# Antibody Fv variants against Brother of CDO

The target is a fibronectin type-III domain of human Brother of CDO.

Target sequence: APDRPTISTASETSVYVTWIPRGNGGFPIQSFRVEYKKLKKVGDWILATSAIPPSRLSVEITGLEKGTSYKFRVRALNMLGESEPSAPSRPYVVSG

Starting Fv, numbered sequentially along each chain: VH: QVQLQQSGPRLVRPSQTLSLTCAISGDSITNAYVDWSWIRQSPSRGLEWLGRTTVYSRVTNEYAVSVKSRITVNPDTSRNQFTLQLNSVTPEDTALYYCARNLNDDDRNYFDYWGQGTLVTVSS VL: QSALTQPASVSGSPGQSITISCTGTSSDFGANELVTWYQQHPDKAPKVLLYYDDQRASGVSSRFSGSKSGNTASLTISGLQAEDQADYHCSSVLPNGQYVFGGGTKLTVL

Structure prediction before any mutation:
């Protein structure tokens, strides 16, 4: 699993999600996947972006609600399947 | 059950370094779902967060602006503990010092376990 | 000066409801910042009551409830009991990642 991602400002409705990969379980990483959830509600994680090339360690996640708090997590995928998710980011308020 | 046990001197002279240790049992300092903080409490300033160390696969430290020039928080993974060093202390640093665990999992974020507290007096 | 302002004290009688406010003093605490509330009995470390403005921590009585509107958060304790006599602290994480605490409120149960 990747390390807990860090979040930074992109726009009023988007954020940058940045992570550091960890070991690969014996096979090369083929891609990354980013998921998020809104805080203050019980619910499933939502897939934000998939098929992120293994050379990329950050991504802008768009379509978020201004003023809403989110957590993000990242998975690595290799030929055996997907990893366990990273620990979640700290709560982040999307603002501008 | 998680327990944070504090140790360190209770009297420190002005201009010297305040050093405290927080030993962790019932959890690992490398737990991916937590951060480890120092917080102090005084009658004049109430509760005041000083800094944290995040020890997952790499160490990241963050400090309160008010003490950033004087503070160091160091994890020690081999002993499952972390320390506070606060340099150049003055009587205004007299306070009850706590270490605390900040839980951050899928559903929660708050300080859930605190040490017993160490009253440190800065006086000549 | 705390970044979050609380009344120094409040009081109430058993069975009553009381509310403790927590108001931001700077532009970096507003409608979007999330508030956590802690209860602290004498000679004890703080214990979490609510987080994310209104979510109760595990084992916390439903007599404790929270809300937030604009730059002001509120902790309400209903059915006041003698053991509720304690200090109450609000806290938040500001956009720059700094944890901040209110100055604390002493609740007296008469």

Every structure and every shift in binding below is predicted, not measured.

Mutant 1. Heavy Y33L replaces a CDR-H1 tyrosine that rests against target Ala87 and Pro88. Predicted binding under this change is severely impaired, and the starting Fv remains the working design. The mutant has no reliable pose, so a need for the aromatic ring is only an inference.

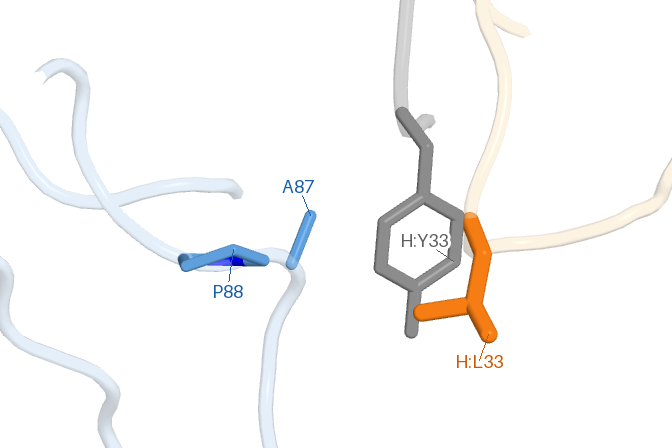
Heavy Y33L near target Ala87 and Pro88, with the old side chain gray, the new one orange and target residues blue. Dashes in these pictures mark polar contacts in a single prediction; the description keeps to bonds found in a majority of the models.

Mutant 2. Heavy T54D alters a CDR-H2 threonine hydrogen-bonded to target Arg90. The computed verdict is beneficial, and the change enters the working design. Asp54 forms salt bridges with target Arg4 and Arg90, while heavy Asp35 loses its bridge to the first and heavy Glu62 to the second. A carboxylate here probably suits the paired positive charges better than a hydroxyl.

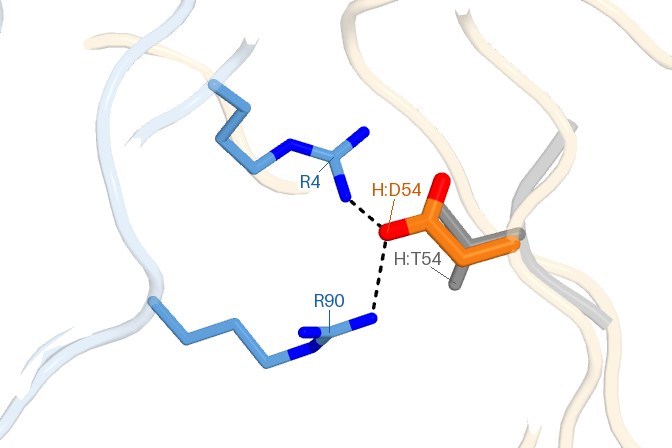
Heavy T54D with target Arg4 and Arg90.

Mutant 3. Heavy D35E and light D53E lengthen acids paired with target Arg90 and Lys40, respectively. With both, the binder likely ranks alongside the working design, and neither is kept. The glutamates retain those partners and heavy Glu35 also reaches target Arg4, but heavy Asp54 lets go of target Arg90. The extra length seems merely to redistribute salt bridges.

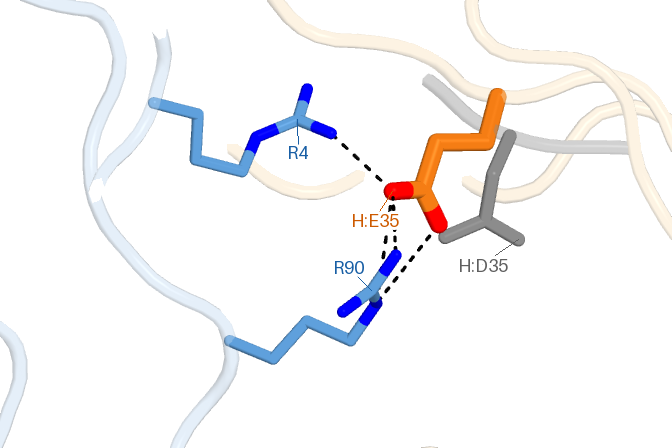
Heavy D35E with target Arg4 and Arg90.

Mutant 4. Heavy V34L accompanies light Y52A. The valine's backbone hydrogen-bonds to target Arg4, while the CDR-L2 tyrosine lies against target Leu39 and Lys40 and bonds to Lys71. The prediction for the pair is strongly unfavorable, and both are dropped. No dependable pose emerges. Removing the tyrosine is the likelier cause, though neither change is tested alone.

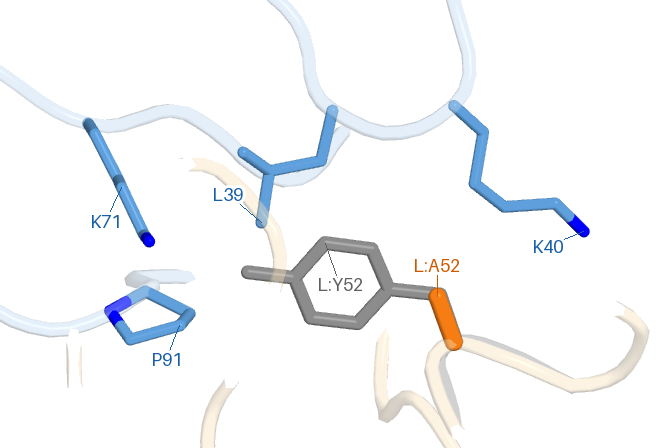
Light Y52A, laid onto the earlier design's pose, with target Leu39, Lys40, Lys71 and Pro91.

Mutant 5. Heavy A32K extends a CDR-H1 alanine whose backbone bonds to target Arg4. In this variant the modelled interaction is strengthened, and the change is kept. Lys32 preserves that bond, adds one to the backbone of target Pro85 and takes over contact with target Ala87 from heavy Tyr33. Heavy Arg58 also gains a salt bridge to target Asp3. The lysine's reach and polar tip plausibly explain the gain.

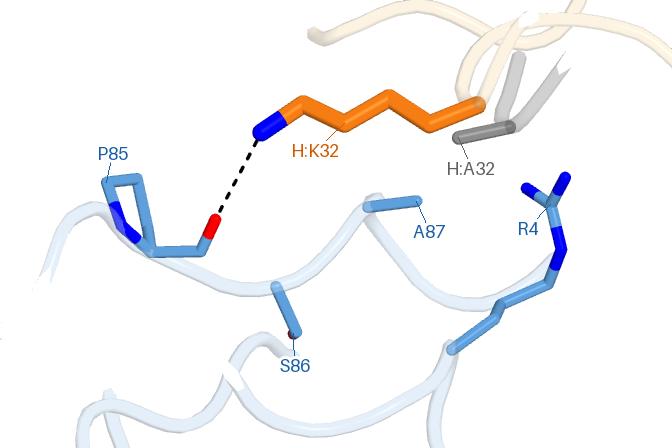
Heavy A32K with target Arg4, Pro85, Ser86 and Ala87.

Mutant 6. Heavy D105W replaces a CDR-H3 aspartate that bonds through its backbone to target Lys71. Expected binding is greatly diminished, so the aspartate stays. Without a trustworthy pose, contacts cannot explain the loss. The loop may need a small or acidic residue beside this basic surface.

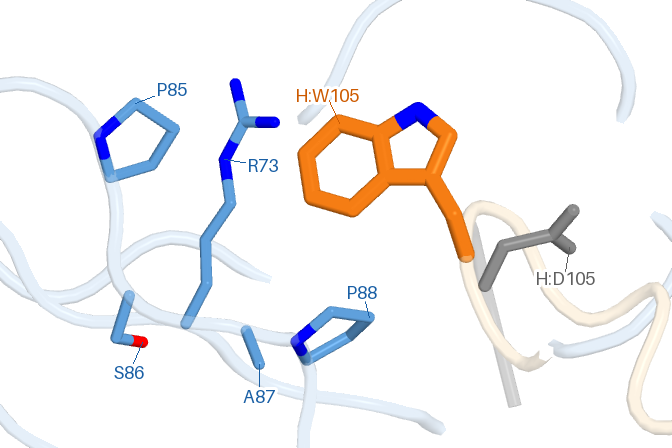
Heavy D105W with target Arg73 and Pro85 through Pro88.

Mutant 7. Heavy K32W exchanges the lysine that engages target Arg4, Pro85 and Ala87. Predicted binding is badly impaired, and the lysine is retained. Trp32 gives up all three contacts and settles against target Ala1 and Arg22, while heavy Tyr56 loses its hold on that arginine. The bulky ring apparently cannot follow the lysine's path and disturbs a neighbouring loop.

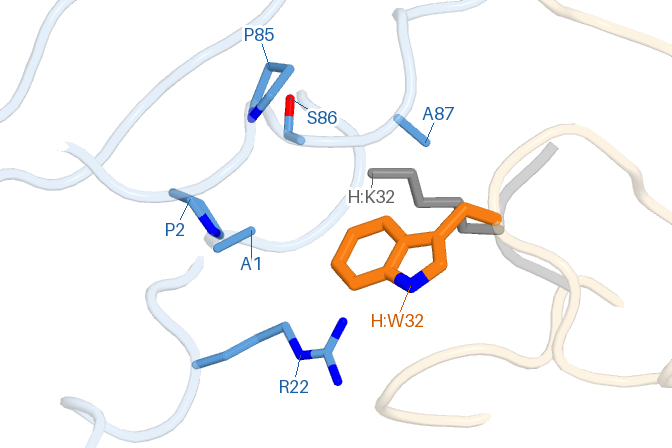
Heavy K32W with target Ala1, Arg22, Pro85 and Ala87.

Mutant 8. Heavy S57G removes a CDR-H2 side chain at a position that bonds to target Asp3 and touches Arg22. The computed verdict is inconsequential, and the serine stays. Gly57 only grazes those residues, and heavy Arg58 trades its salt bridge with target Asp3 for a backbone hydrogen bond. The serine's contacts appear dispensable.

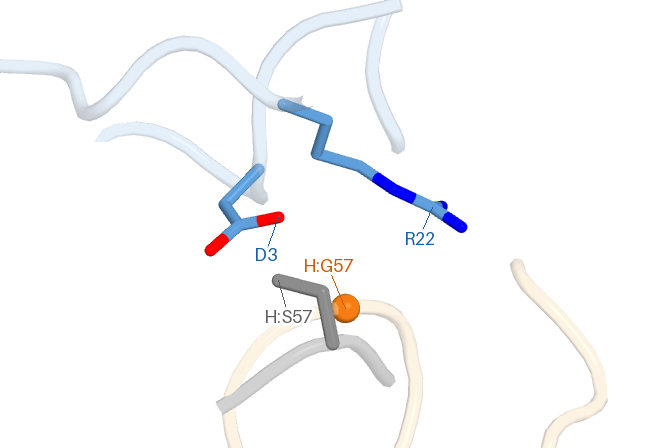
Heavy S57G with target Asp3 and Arg22.

Mutant 9. Light V93L and P95R change two CDR-L3 residues that make no lasting contact with the target. With these, the binder likely ranks above the working design, and both are carried forward. Light Leu93 meets target Arg90, and light Arg95 hydrogen-bonds to target Thr9 and Ser95 while lying against Tyr92 and Val93. Longer side chains seem to bring this loop into the interface, although the credit cannot be divided.

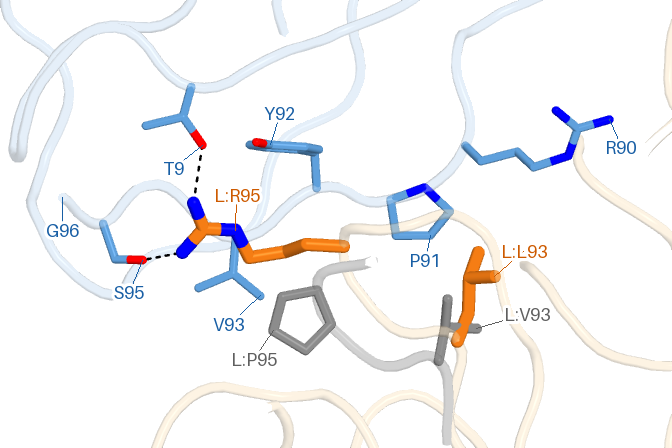
Light V93L and P95R with target Thr9, Arg90, Tyr92, Val93 and Ser95.

Mutant 10. Heavy D54I puts a hydrocarbon in place of the acid bridging target Arg4 and Arg90. The prediction is strongly unfavorable, and the aspartate remains. Ile54 scarcely reaches target Arg4, and heavy Asp35 switches to that arginine from target Arg90. With threonine also ranking below aspartate, negative charge looks important here.

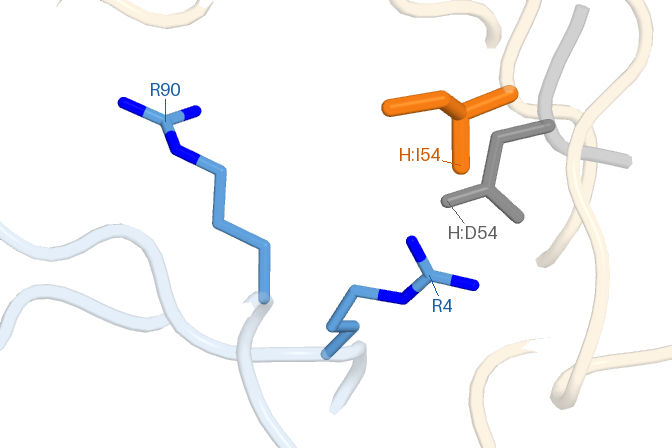
Heavy D54I with target Arg4 and Arg90.

Mutant 11. Light D53K reverses a charge paired with target Lys40, and light R95N shortens the arginine contacting target Thr9, Tyr92, Val93 and Ser95. The modelled interaction is weakened, and neither is kept. Lys53 finds no stable partner. Asn95 still touches target Tyr92 and Val93, bonding to the latter's backbone, but loses Thr9 and Ser95. Heavy Asp35 and Asp54 also release target Arg90 as heavy Glu62 picks it up. Repulsion from target Lys40 may contribute, but the changes are not separated.

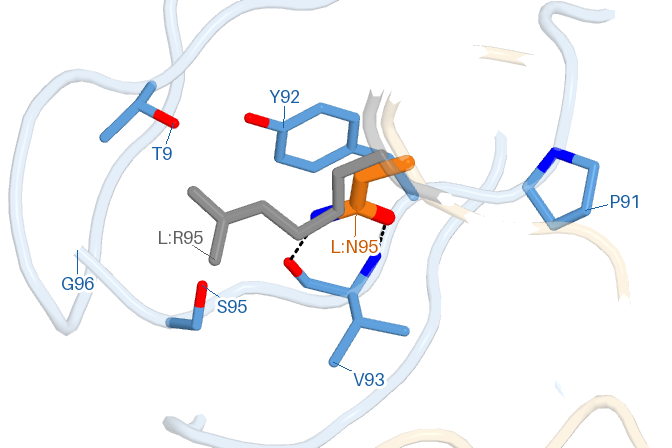
Light R95N with target Thr9, Tyr92, Val93 and Ser95.

Mutant 12. Heavy Y33V removes the ring on target Pro88, and light R95E puts an acid where arginine spans target Thr9, Tyr92, Val93 and Ser95. Expected binding is diminished, leaving the working design unchanged. Heavy Val33 merely brushes target Arg4 and Pro88, while light Glu95 bonds to target Thr9 and Tyr92. Lost aromatic packing would agree with mutant 1, though the glutamate may share responsibility.

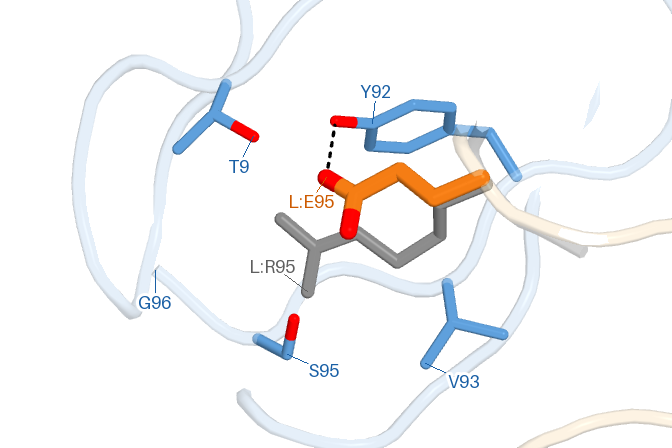
Light R95E with target Thr9, Tyr92, Val93 and Ser95.

Mutant 13. Heavy D105V alters the residue whose backbone bonds to target Lys71, and light D54Y replaces an aspartate in glancing contact with target Lys40. Predicted binding is severely impaired, and both are discarded. The complex cannot be placed with confidence. The resemblance to mutant 6 points toward the heavy change without clearing the light one.

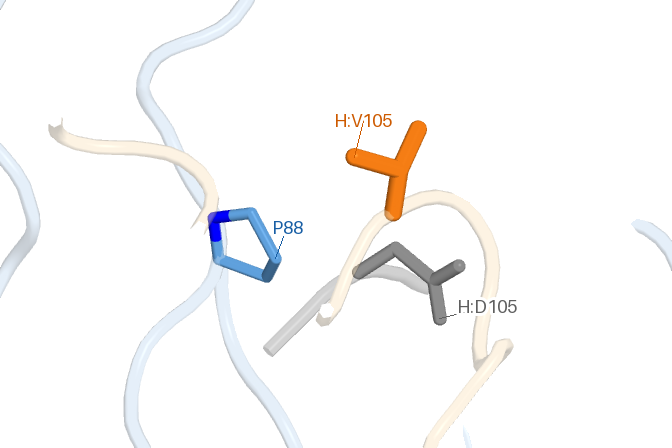
Heavy D105V with target Pro88.

Mutant 14. Light L34Y enlarges a CDR-L1 leucine resting on target Ser69. The computed verdict is detrimental, so the leucine stays. Tyr34 keeps that contact and adds target Leu39, but the salt bridge to target Lys40 moves from light Asp53 to light Asp54. The ring may unsettle the arrangement around this lysine at a cost greater than the added packing repays.

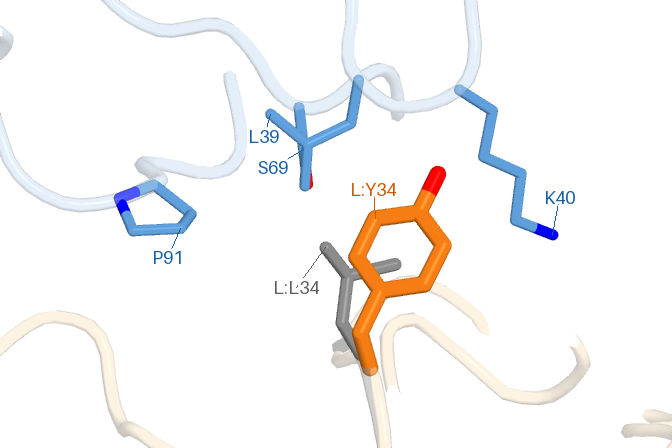
Light L34Y with target Leu39, Lys40, Ser69 and Pro91.

Mutant 15. Light R95H replaces the arginine that bonds to target Thr9 and Ser95 and leans on Tyr92 and Val93. The binder likely ranks level with the working design, which keeps arginine. His95 lies against target Tyr92 and bonds to the backbone of target Val93. Packing combined with hydrogen bonding seems sufficient, without a full positive charge.

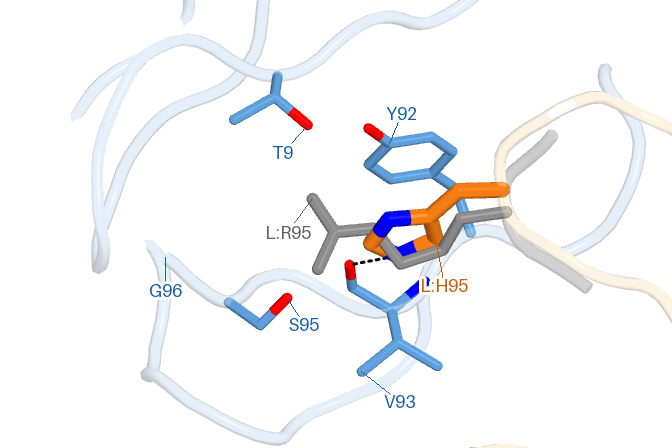
Light R95H with target Thr9, Tyr92, Val93 and Ser95.

Mutant 16. Heavy Y56H swaps a CDR-H2 tyrosine that touches and hydrogen-bonds to target Arg22. No appreciable effect is predicted, and the tyrosine is retained. His56 bonds to target Asp3 instead, so one polar contact probably offsets the loss of another.

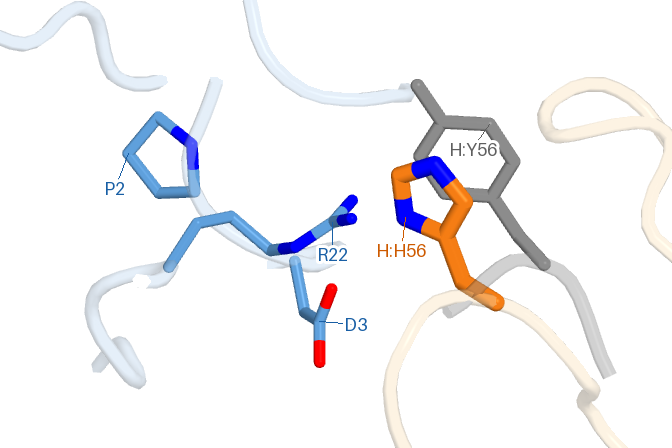
Heavy Y56H with target Pro2, Asp3 and Arg22.

The best design overall is mutant 9, which carries heavy A32K and T54D with light V93L and P95R. Its predicted binding is far better than that of the starting Fv, and its interface is modelled with confidence.

Final Fv: VH: QVQLQQSGPRLVRPSQTLSLTCAISGDSITNKYVDWSWIRQSPSRGLEWLGRTDVYSRVTNEYAVSVKSRITVNPDTSRNQFTLQLNSVTPEDTALYYCARNLNDDDRNYFDYWGQGTLVTVSS VL: QSALTQPASVSGSPGQSITISCTGTSSDFGANELVTWYQQHPDKAPKVLLYYDDQRASGVSSRFSGSKSGNTASLTISGLQAEDQADYHCSSLLRNGQYVFGGGTKLTVL

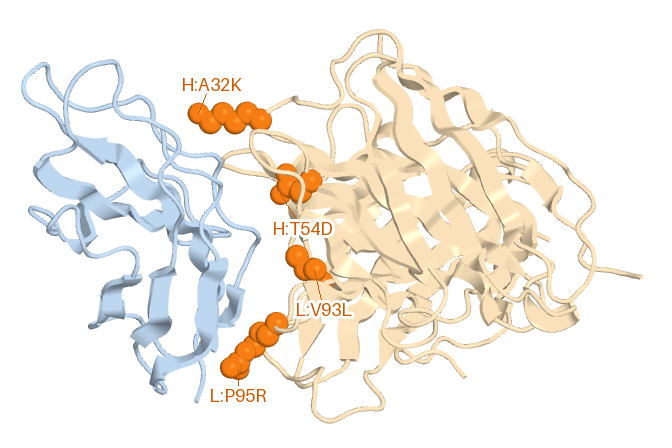
The whole final complex, with the target pale blue, the binder pale orange and side chains that differ from the start as orange spheres.

The predictions favor a binder that meets this target's basic residues with acids. The clearest case is heavy Asp54, which pairs with target Arg4 and Arg90, supported by heavy Asp35. Light Asp53 pairs with target Lys40, and heavy Asp105 appears important even though its bond to target Lys71 uses the backbone.

Around these charges, the predictions favor a long, flexible hydrogen-bond donor at heavy 32 to reach target Pro85, a tyrosine at heavy 33 over target Pro88, and probably another at light 52 beside target Leu39, Lys40 and Lys71. In CDR-L3 they favor leucine at light 93 together with arginine or histidine at light 95, against target Tyr92. Heavy 56 and 57 allow some freedom, accepting histidine and glycine respectively.

They disfavor tryptophan at heavy 32, aliphatic replacements at heavy 33, hydrophobic residues at heavy 54 or 105, and tyrosine at light 34. Alanine at light 52 and lysine at light 53 also look worth avoiding, though that evidence comes only from paired changes.